Side-chain requirements for a nanobody against a Terribacillus protein

A binder at this site must cover the nonpolar side chains of a largely helical surface while accommodating the lysines and arginine around them. The target is a glyoxalase/fosfomycin resistance/dioxygenase domain-containing protein from Terribacillus, possibly a single domain of it, and the binder is a 113-residue nanobody. All structures, and all gains, losses and neutral effects, are computed rather than measured.

Target sequence: MFKIELFVHKLSASVVFYRCLLGKGCTAHDEKSALFKAEGSGSLLLTDEAVLHADHYFASMAESRKGKGVELILPVDDVEMVYNKFKNIYPDHIESKIIARPWGKLDFRVIDPDGYYVRVTS

Starting nanobody: DVQLQASGGGSVQAGGSLRLSCVASQNLRSFFSLGWYRQVPGSQRERVALIIDDAADYAGSVEGRFTISRDNAKNSIYLQMNNLKPEDSAVYYCRAYRNTNYWGQGTQVTVSS

Predicted complex (target, then binder):
């Protein structure tokens, strides 16, 4: 469906964060970027923001919170298992603890190292 | 069941180096995450360095000065600390996570001006 690219302040921090959240490693990684690919669920590309030229649309993101108005939705097979692992490693990044939502899904919410908001759901 | 033995702390002058070691009683590959944390009296433990698989990350305050590593053959986790500052003084704990966090006993690092 969509490929999503996030421009990040520190690539290594974001790679470790999403490795923890997704439960699997990058499918590709170099000095400037890291790609997480899942069969059937699209892809997440993390790109070091230092590569942005001054003319780039996102070049001045440092002035405001990144990802305003965007929520990344990550479906997982076992929300409780992911939540327990994540809270033991990144408790300071949990925005909303695990809860049953009115639409019948179980989810929790996290904020990544750059401020990107992620909903982890069944 | 899981035991982590930390060592290598001590006193050093600012600008100096120390290498912390942590020996695990089980195969390091059995853990999802390995790390080093530190705590100053009256504060919460803070994450200093973290490894998940082959990826490592560091707290901003130690970036470029500290390096986490492991030796799977020796079941050992290391923290190389260079260019130490007085604000690095703390008790340092190794940590391994599988289904819960397992903590070492801690080793004191003291950096004097």
């Amino acid at each position: 469906m969509f490929k999503i690219e996030l421009f990040v302040h520190k690539l290594s921090a974001s790679v470790v964060f999403y490795r923890c959240l997704l439960g699997k490693g990058c499918t590709a990684h170099d000095e400037k970027s890291a790609l997480f690919k899942a069969e059937g669920s699209g892809s997440l590309l993390l790109t070091d923001e230092a590569v942005l030229h001054a003319d780039h649309y996102f070049a001045s993101m440092a002035e405001s919170r990144k990802g305003k108005g965007v929520e990344l939705i990550l479906p997982v097979d076992d929300v409780e298992m992911v939540y327990n692992k994540f809270k033991n490693i990144y408790p300071d990044h949990i925005e909303s603890k695990i809860i049953a939502r009115p639409w019948g899904k179980l989810d929790f919410r996290v904020i990544d190292p750059d401020g990107y908001y992620v909903r982890v759901t069944s | 069941d899981v035991q982590l033995q930390a060592s290598g702390g001590g006193s050093v002058q600012a600008g100096g180096s120390l290498r912390l070691s942590c020996v695990a009683s089980q195969n390091l590959r059995s853990f999802f995450s390995l790390g080093w944390y530190r705590q100053v009296p009256g504060s919460q433990r803070e994450r200093v360095a973290l490894i998940i698989d082959d990826a490592a990350d560091y707290a901003g305050s130690v970036e470029g000065r500290f390096t986490i590593s492991r030796d799977n053959a020796k079941n050992s986790i290391y923290l190389q600390m260079n260019n130490l500052k007085p604000e690095d003084s703390a008790v340092y704990y190794c940590r391994a996570y599988r289904n819960t966090n397992y903590w070492g006993q801690g080793t004191q690092v003291t950096v004097s001006s």

Numbering is sequential along each chain and follows no antibody scheme. Initially, the binder's Phe32, Ser33, Leu50, Ile52 and Tyr97 together cover a patch that includes the target's Val16, Cys20, Ile89 and Tyr90. The binder's Asp53 pairs with target Arg19, and its Asp57 and Glu63 with target Lys10. Each variant is built on and compared with the template, the best design so far. Mutations always refer to the binder.

1. D53P, in CDR2, is expected to give a much weaker binder. Asp53 forms a salt bridge with target Arg19, whereas the variant cannot be placed reliably on the target. Proline removes the charge and constrains the backbone, and either change could be responsible.

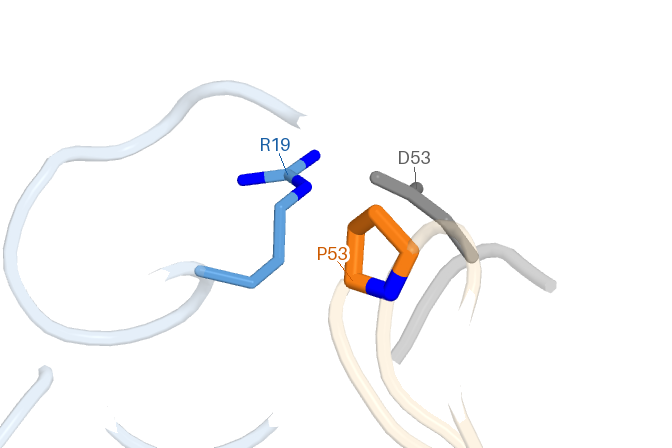
D53P overlaid on the template's pose near Arg19, with the old side chain gray, the new one orange and target residues blue. Each close-up shows one of several predicted models, with close polar atoms joined by dashes; only those that persist from model to model count as bonds in the text.

2. For L50R, also in CDR2, the predicted effect is strongly negative. Leu50 lies against the target's Val16, Ile89 and Tyr90, and with arginine no dependable binding mode emerges. Burying a long, charged side chain in this hydrophobic patch is probably costly.

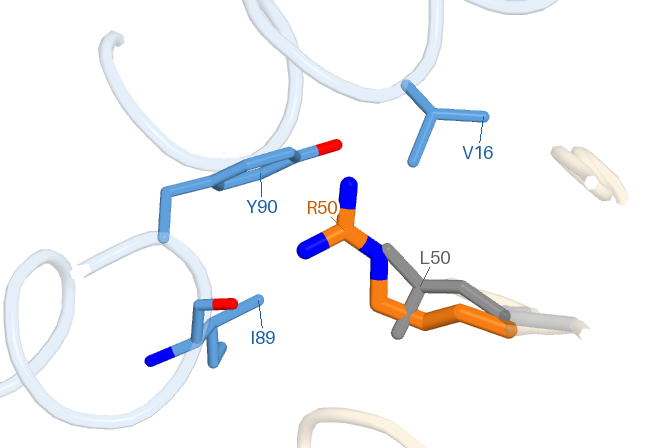
L50R overlaid on the template's pose, with target Val16, Ile89 and Tyr90.

3. The CDR2 mutation D57F is predicted to weaken binding greatly. Asp57 pairs with target Lys10, hydrogen-bonds to Ser12 and the Ala13 backbone, and rests against Ser12, Ala13 and Val16. The variant's orientation is uncertain, plausibly because a bulky ring can replace none of these polar bonds.

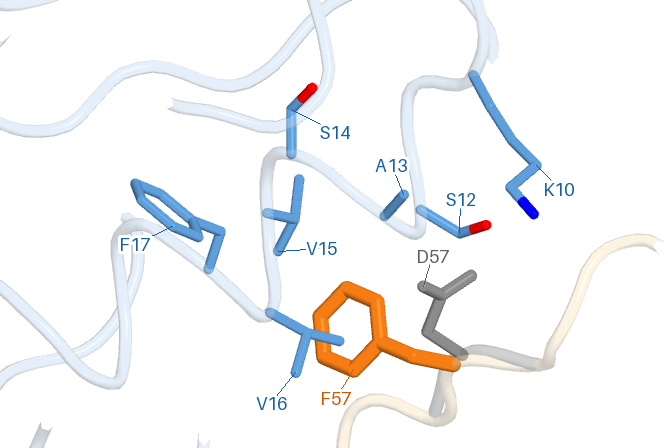
D57F overlaid on the template's pose, with target Lys10 and Ser12 through Phe17.

4. F32L in CDR1, combined with D53E, has a large negative predicted effect. In the template, Phe32 touches the target's Arg19, Cys20, Lys85 and Ile89, while Asp53 pairs with Arg19. The variant yields no credible complex. Hydrophobicity and charge are conserved, so shape or reach may matter, but the two mutations cannot be separated.

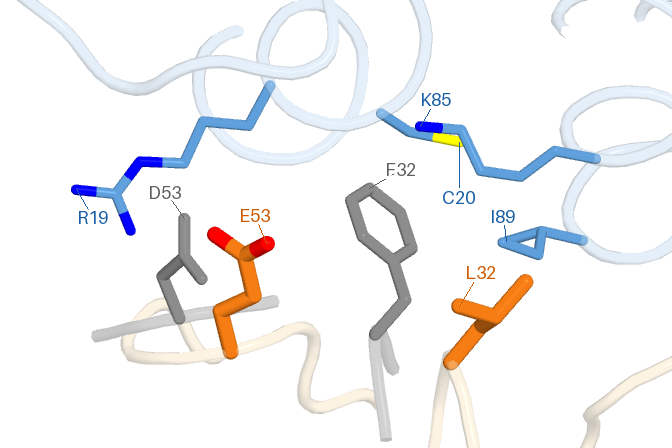
F32L and D53E, with target Arg19, Cys20, Lys85 and Ile89.

5. With Y58S in CDR2, the nanobody is expected to be a stronger binder, and this variant becomes the template. Residue 58 hydrogen-bonds to target Lys10 through its backbone both before and after. Elsewhere, the binder's Glu63 loses its salt bridge to Lys10, and its Asn101 loses a bond to the target's Asn88 backbone. These contacts do not explain the gain, although a smaller side chain may let the loop settle better.

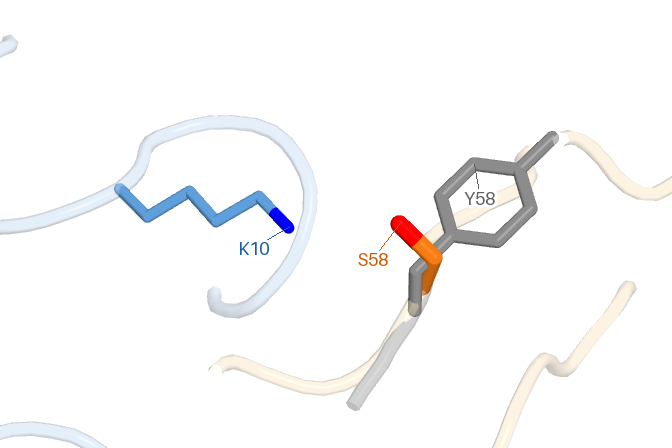
Y58S beside target Lys10.

6. S58A leaves predicted binding essentially unchanged, and serine is retained. The backbone bond to target Lys10 persists, suggesting that the serine hydroxyl contributes little.

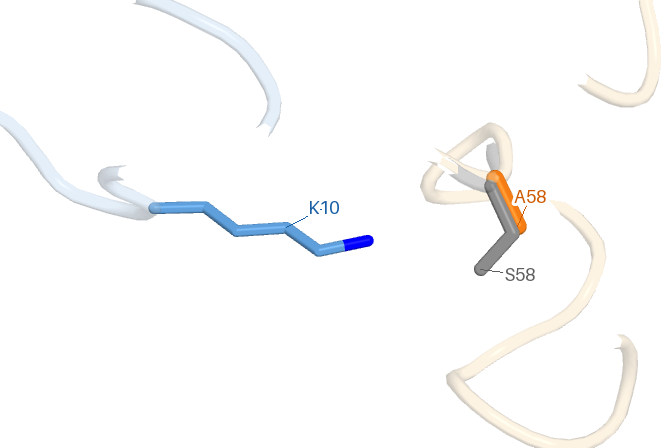
S58A beside target Lys10.

7. Together, D54R in CDR2 and Y97R in CDR3 are expected to make a far weaker binder. Asp54 only grazes target Arg19, while Tyr97 lies against the target's Lys85, Asn88 and Ile89. No reliable arrangement is found for the variant. Both arginines could be repelled by basic target residues, and an aromatic surface is also lost, so neither mutation can be singled out.

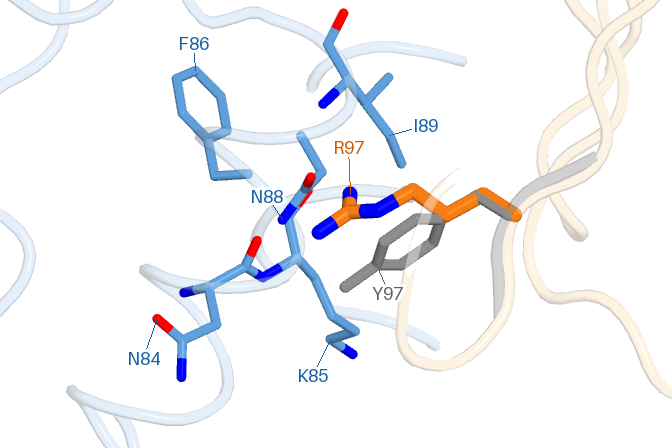
Y97R overlaid on the template's pose, with target Asn84, Lys85, Phe86, Asn88 and Ile89.

8. The predicted effect of S58G is sharply negative. Ser58 bonds to target Lys10 through its backbone, which glycine could in principle also do, yet the complex becomes ill-defined. Since tyrosine, serine and alanine all support this bond, glycine's flexibility may unsettle the segment that also carries Asp57.

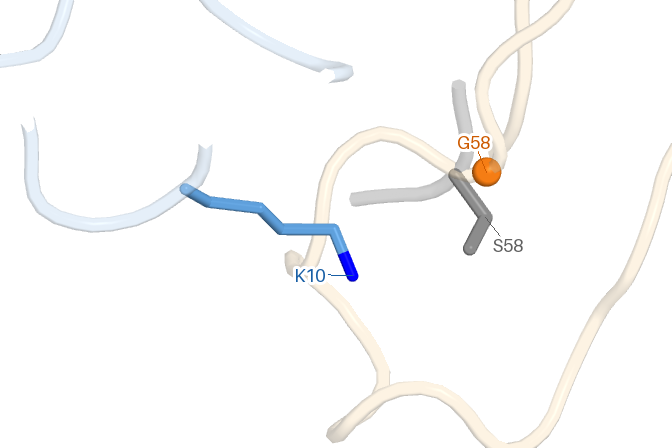
S58G beside target Lys10.

9. Pairing F32Y with D54Q is expected to weaken binding substantially. Like Phe32, Tyr32 meets the target's Lys85 and Ile89, but it no longer touches Cys20. Gln54, like Asp54, makes only marginal contact with target Arg19. The lost packing or the lost negative charge could matter, and this variant does not distinguish them.

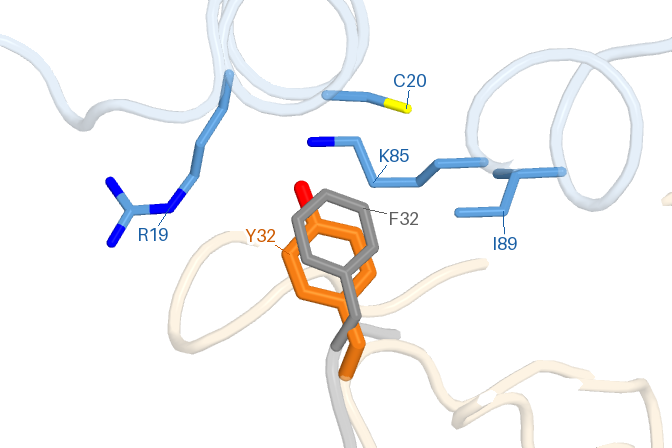
F32Y, with target Arg19, Cys20, Lys85 and Ile89.

10. D53T is expected to be a much weaker binder. Threonine cannot reproduce the salt bridge from Asp53 to target Arg19, and the variant has no well-defined position on the target. As with proline, the cause may be lost charge or an altered loop shape.

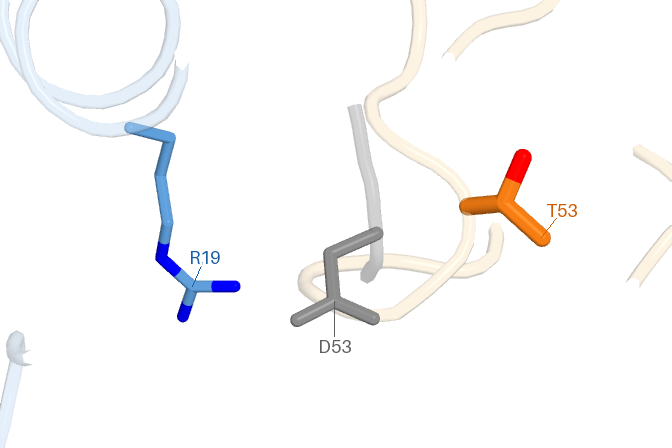
D53T overlaid on the template's pose, with target Arg19.

11. For S33A in CDR1 the predicted effect is positive, and the mutation joins Y58S in the template. Both serine and alanine touch target Ile89, but a methyl group probably suits this nonpolar neighbor better than a hydroxyl does. The gain comes despite loss of the salt bridge between binder Asp53 and target Arg19, so that particular pairing appears dispensable.

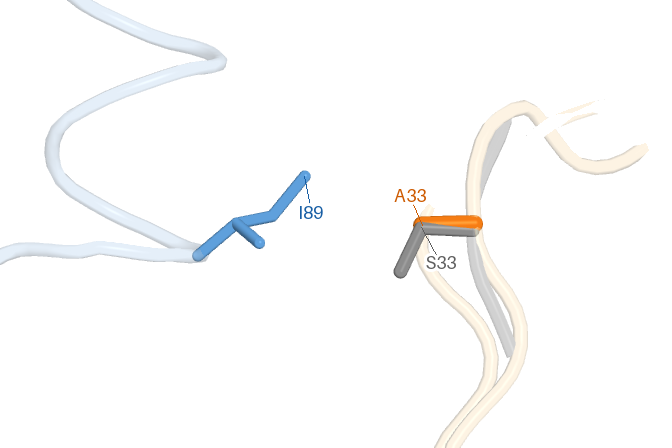
S33A beside target Ile89.

12. On the updated template, S58A is again predicted to be neutral and is not adopted. The backbone bond to target Lys10 remains, consistent with either small side chain serving here.

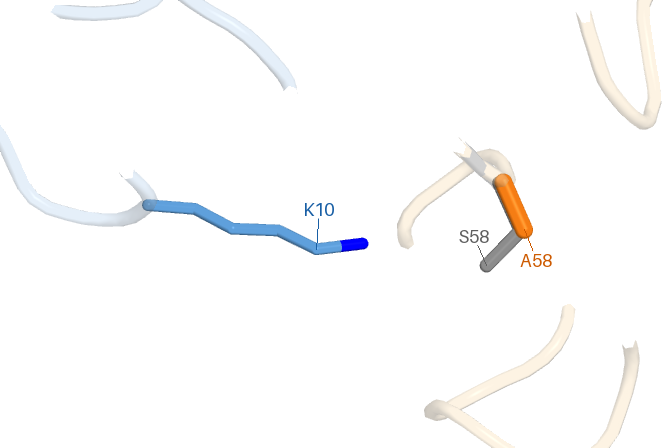
S58A in the updated template, beside target Lys10.

13. R95H, in CDR3, makes no appreciable difference to expected binding, so arginine stays. Arg95 hydrogen-bonds to the backbone of target Asn88, whereas histidine has no persistent contact with the target. The binder's Asn101 gains packing against Asn88, which may compensate.

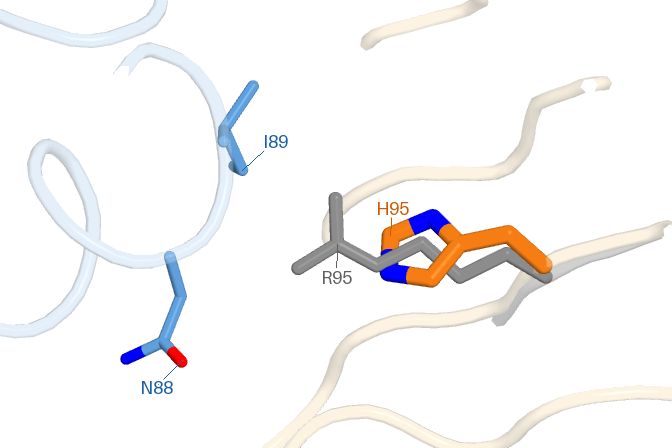
R95H, with target Asn88 and Ile89.

14. The variant carrying L34M in CDR1 and R98S in CDR3 is expected to be a stronger binder, and both mutations enter the template. Neither position consistently touches the target, before or after. Elsewhere, binder Tyr97 gains a hydrogen bond to target Asn88, while framework Arg47 loses its salt bridge to target Asp92. The benefit is presumably indirect, perhaps through loop positioning or reduced positive charge, and cannot be assigned to either mutation.

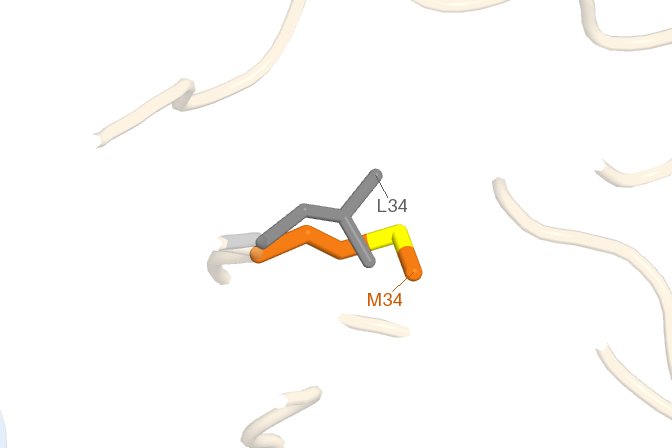
L34M, with no target residue close enough to be drawn.

15. F32V has a negative predicted effect and is not kept. Phe32 spans the target's Cys20, Lys85 and Ile89, but valine reaches only Lys85, and the bond from binder Tyr97 to target Asn88 also disappears. The short, branched side chain seems unable to fill the space that the ring occupies.

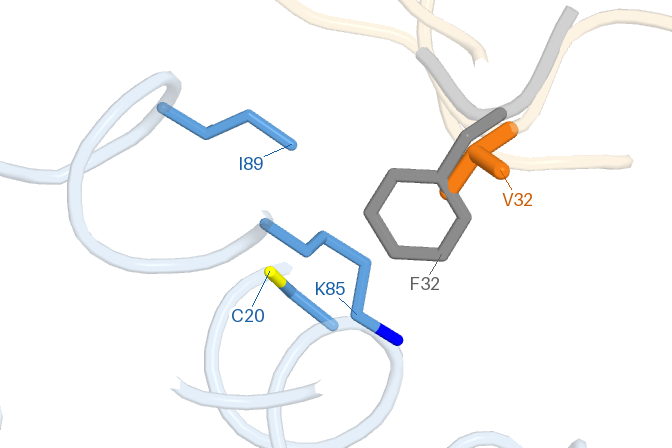
F32V, with target Cys20, Lys85 and Ile89.

16. With D53N and D54H together, a far weaker binder is expected. In this template Asp53 only skims the target's Arg19 and Lys24, and it is Asp54 that forms the salt bridge to Arg19. The variant cannot be positioned with any certainty. Removing both acids probably leaves Arg19 without a partner, although their separate contributions are unresolved.

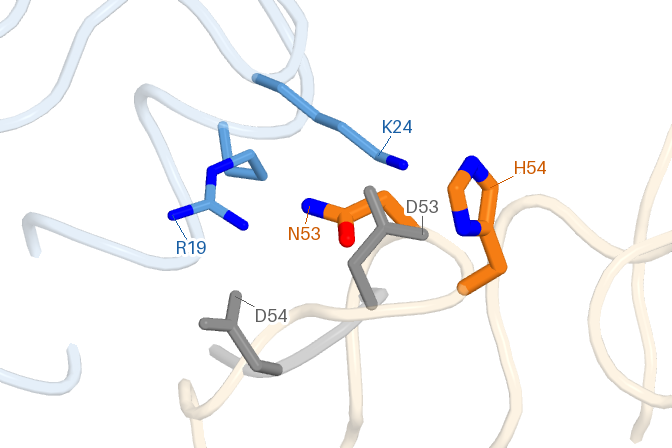
D53N and D54H overlaid on the template's pose, with target Arg19 and Lys24.

17. F32Y alone is predicted to bind about as well as the template, which keeps phenylalanine. Tyr32 retains contact with target Lys85 but not Cys20 or Ile89, and the binder's Ala33 and Tyr97 lose packing on Ile89 and Lys85, respectively. In possible compensation, binder Arg95 moves its hydrogen bond from the backbone of target Asn88 to the side chain, and the Ser98 backbone also bonds to Asn88. This tolerance suggests that the loss in variant 9 involves D54Q, alone or in combination, though the templates differ.

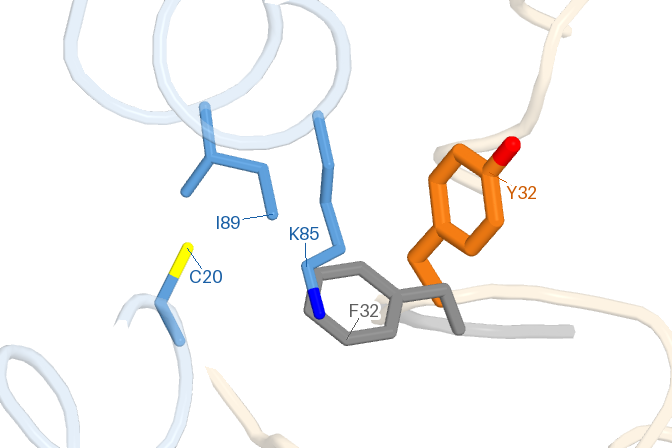
F32Y in the later template, with target Cys20, Lys85 and Ile89.

The best design overall is variant 14, which carries S33A, L34M, Y58S and R98S. It has a confidently modelled interface and is expected to be a much stronger binder than the starting nanobody.

Final nanobody: DVQLQASGGGSVQAGGSLRLSCVASQNLRSFFAMGWYRQVPGSQRERVALIIDDAADSAGSVEGRFTISRDNAKNSIYLQMNNLKPEDSAVYYCRAYSNTNYWGQGTQVTVSS

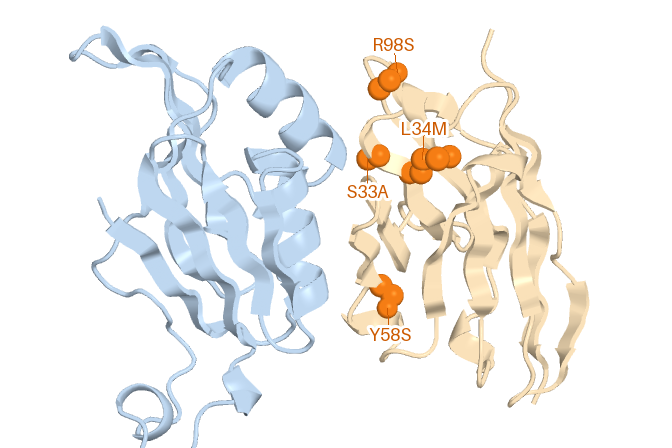
The final complex, with the target pale blue, the binder pale orange and side chains that differ from the start shown as orange spheres.

For this target, the predictions favor a nonpolar center over its Val16, Cys20, Ile89 and Tyr90. In the binder, this means an aromatic ring at 32, alanine at 33 and hydrophobic side chains at 50 and 52, although Ile52 is never varied. At one edge of this patch, the binder's Tyr97, Arg95 and Asn101 hydrogen-bond to target Asn88, with Arg95 apparently replaceable.

The target's basic residues favor acidic partners: binder Asp57 at Lys10 and Ser12, and the binder's Asp53 and Asp54 near Arg19, where either can form the salt bridge. Binder position 58 works through its backbone and does best with serine or alanine. The predictions argue against arginine at 50, phenylalanine at 57, glycine at 58, valine at 32 and replacing Asp53. Changes at 54 and arginine at 97 also warrant caution, though they appear only in double mutants.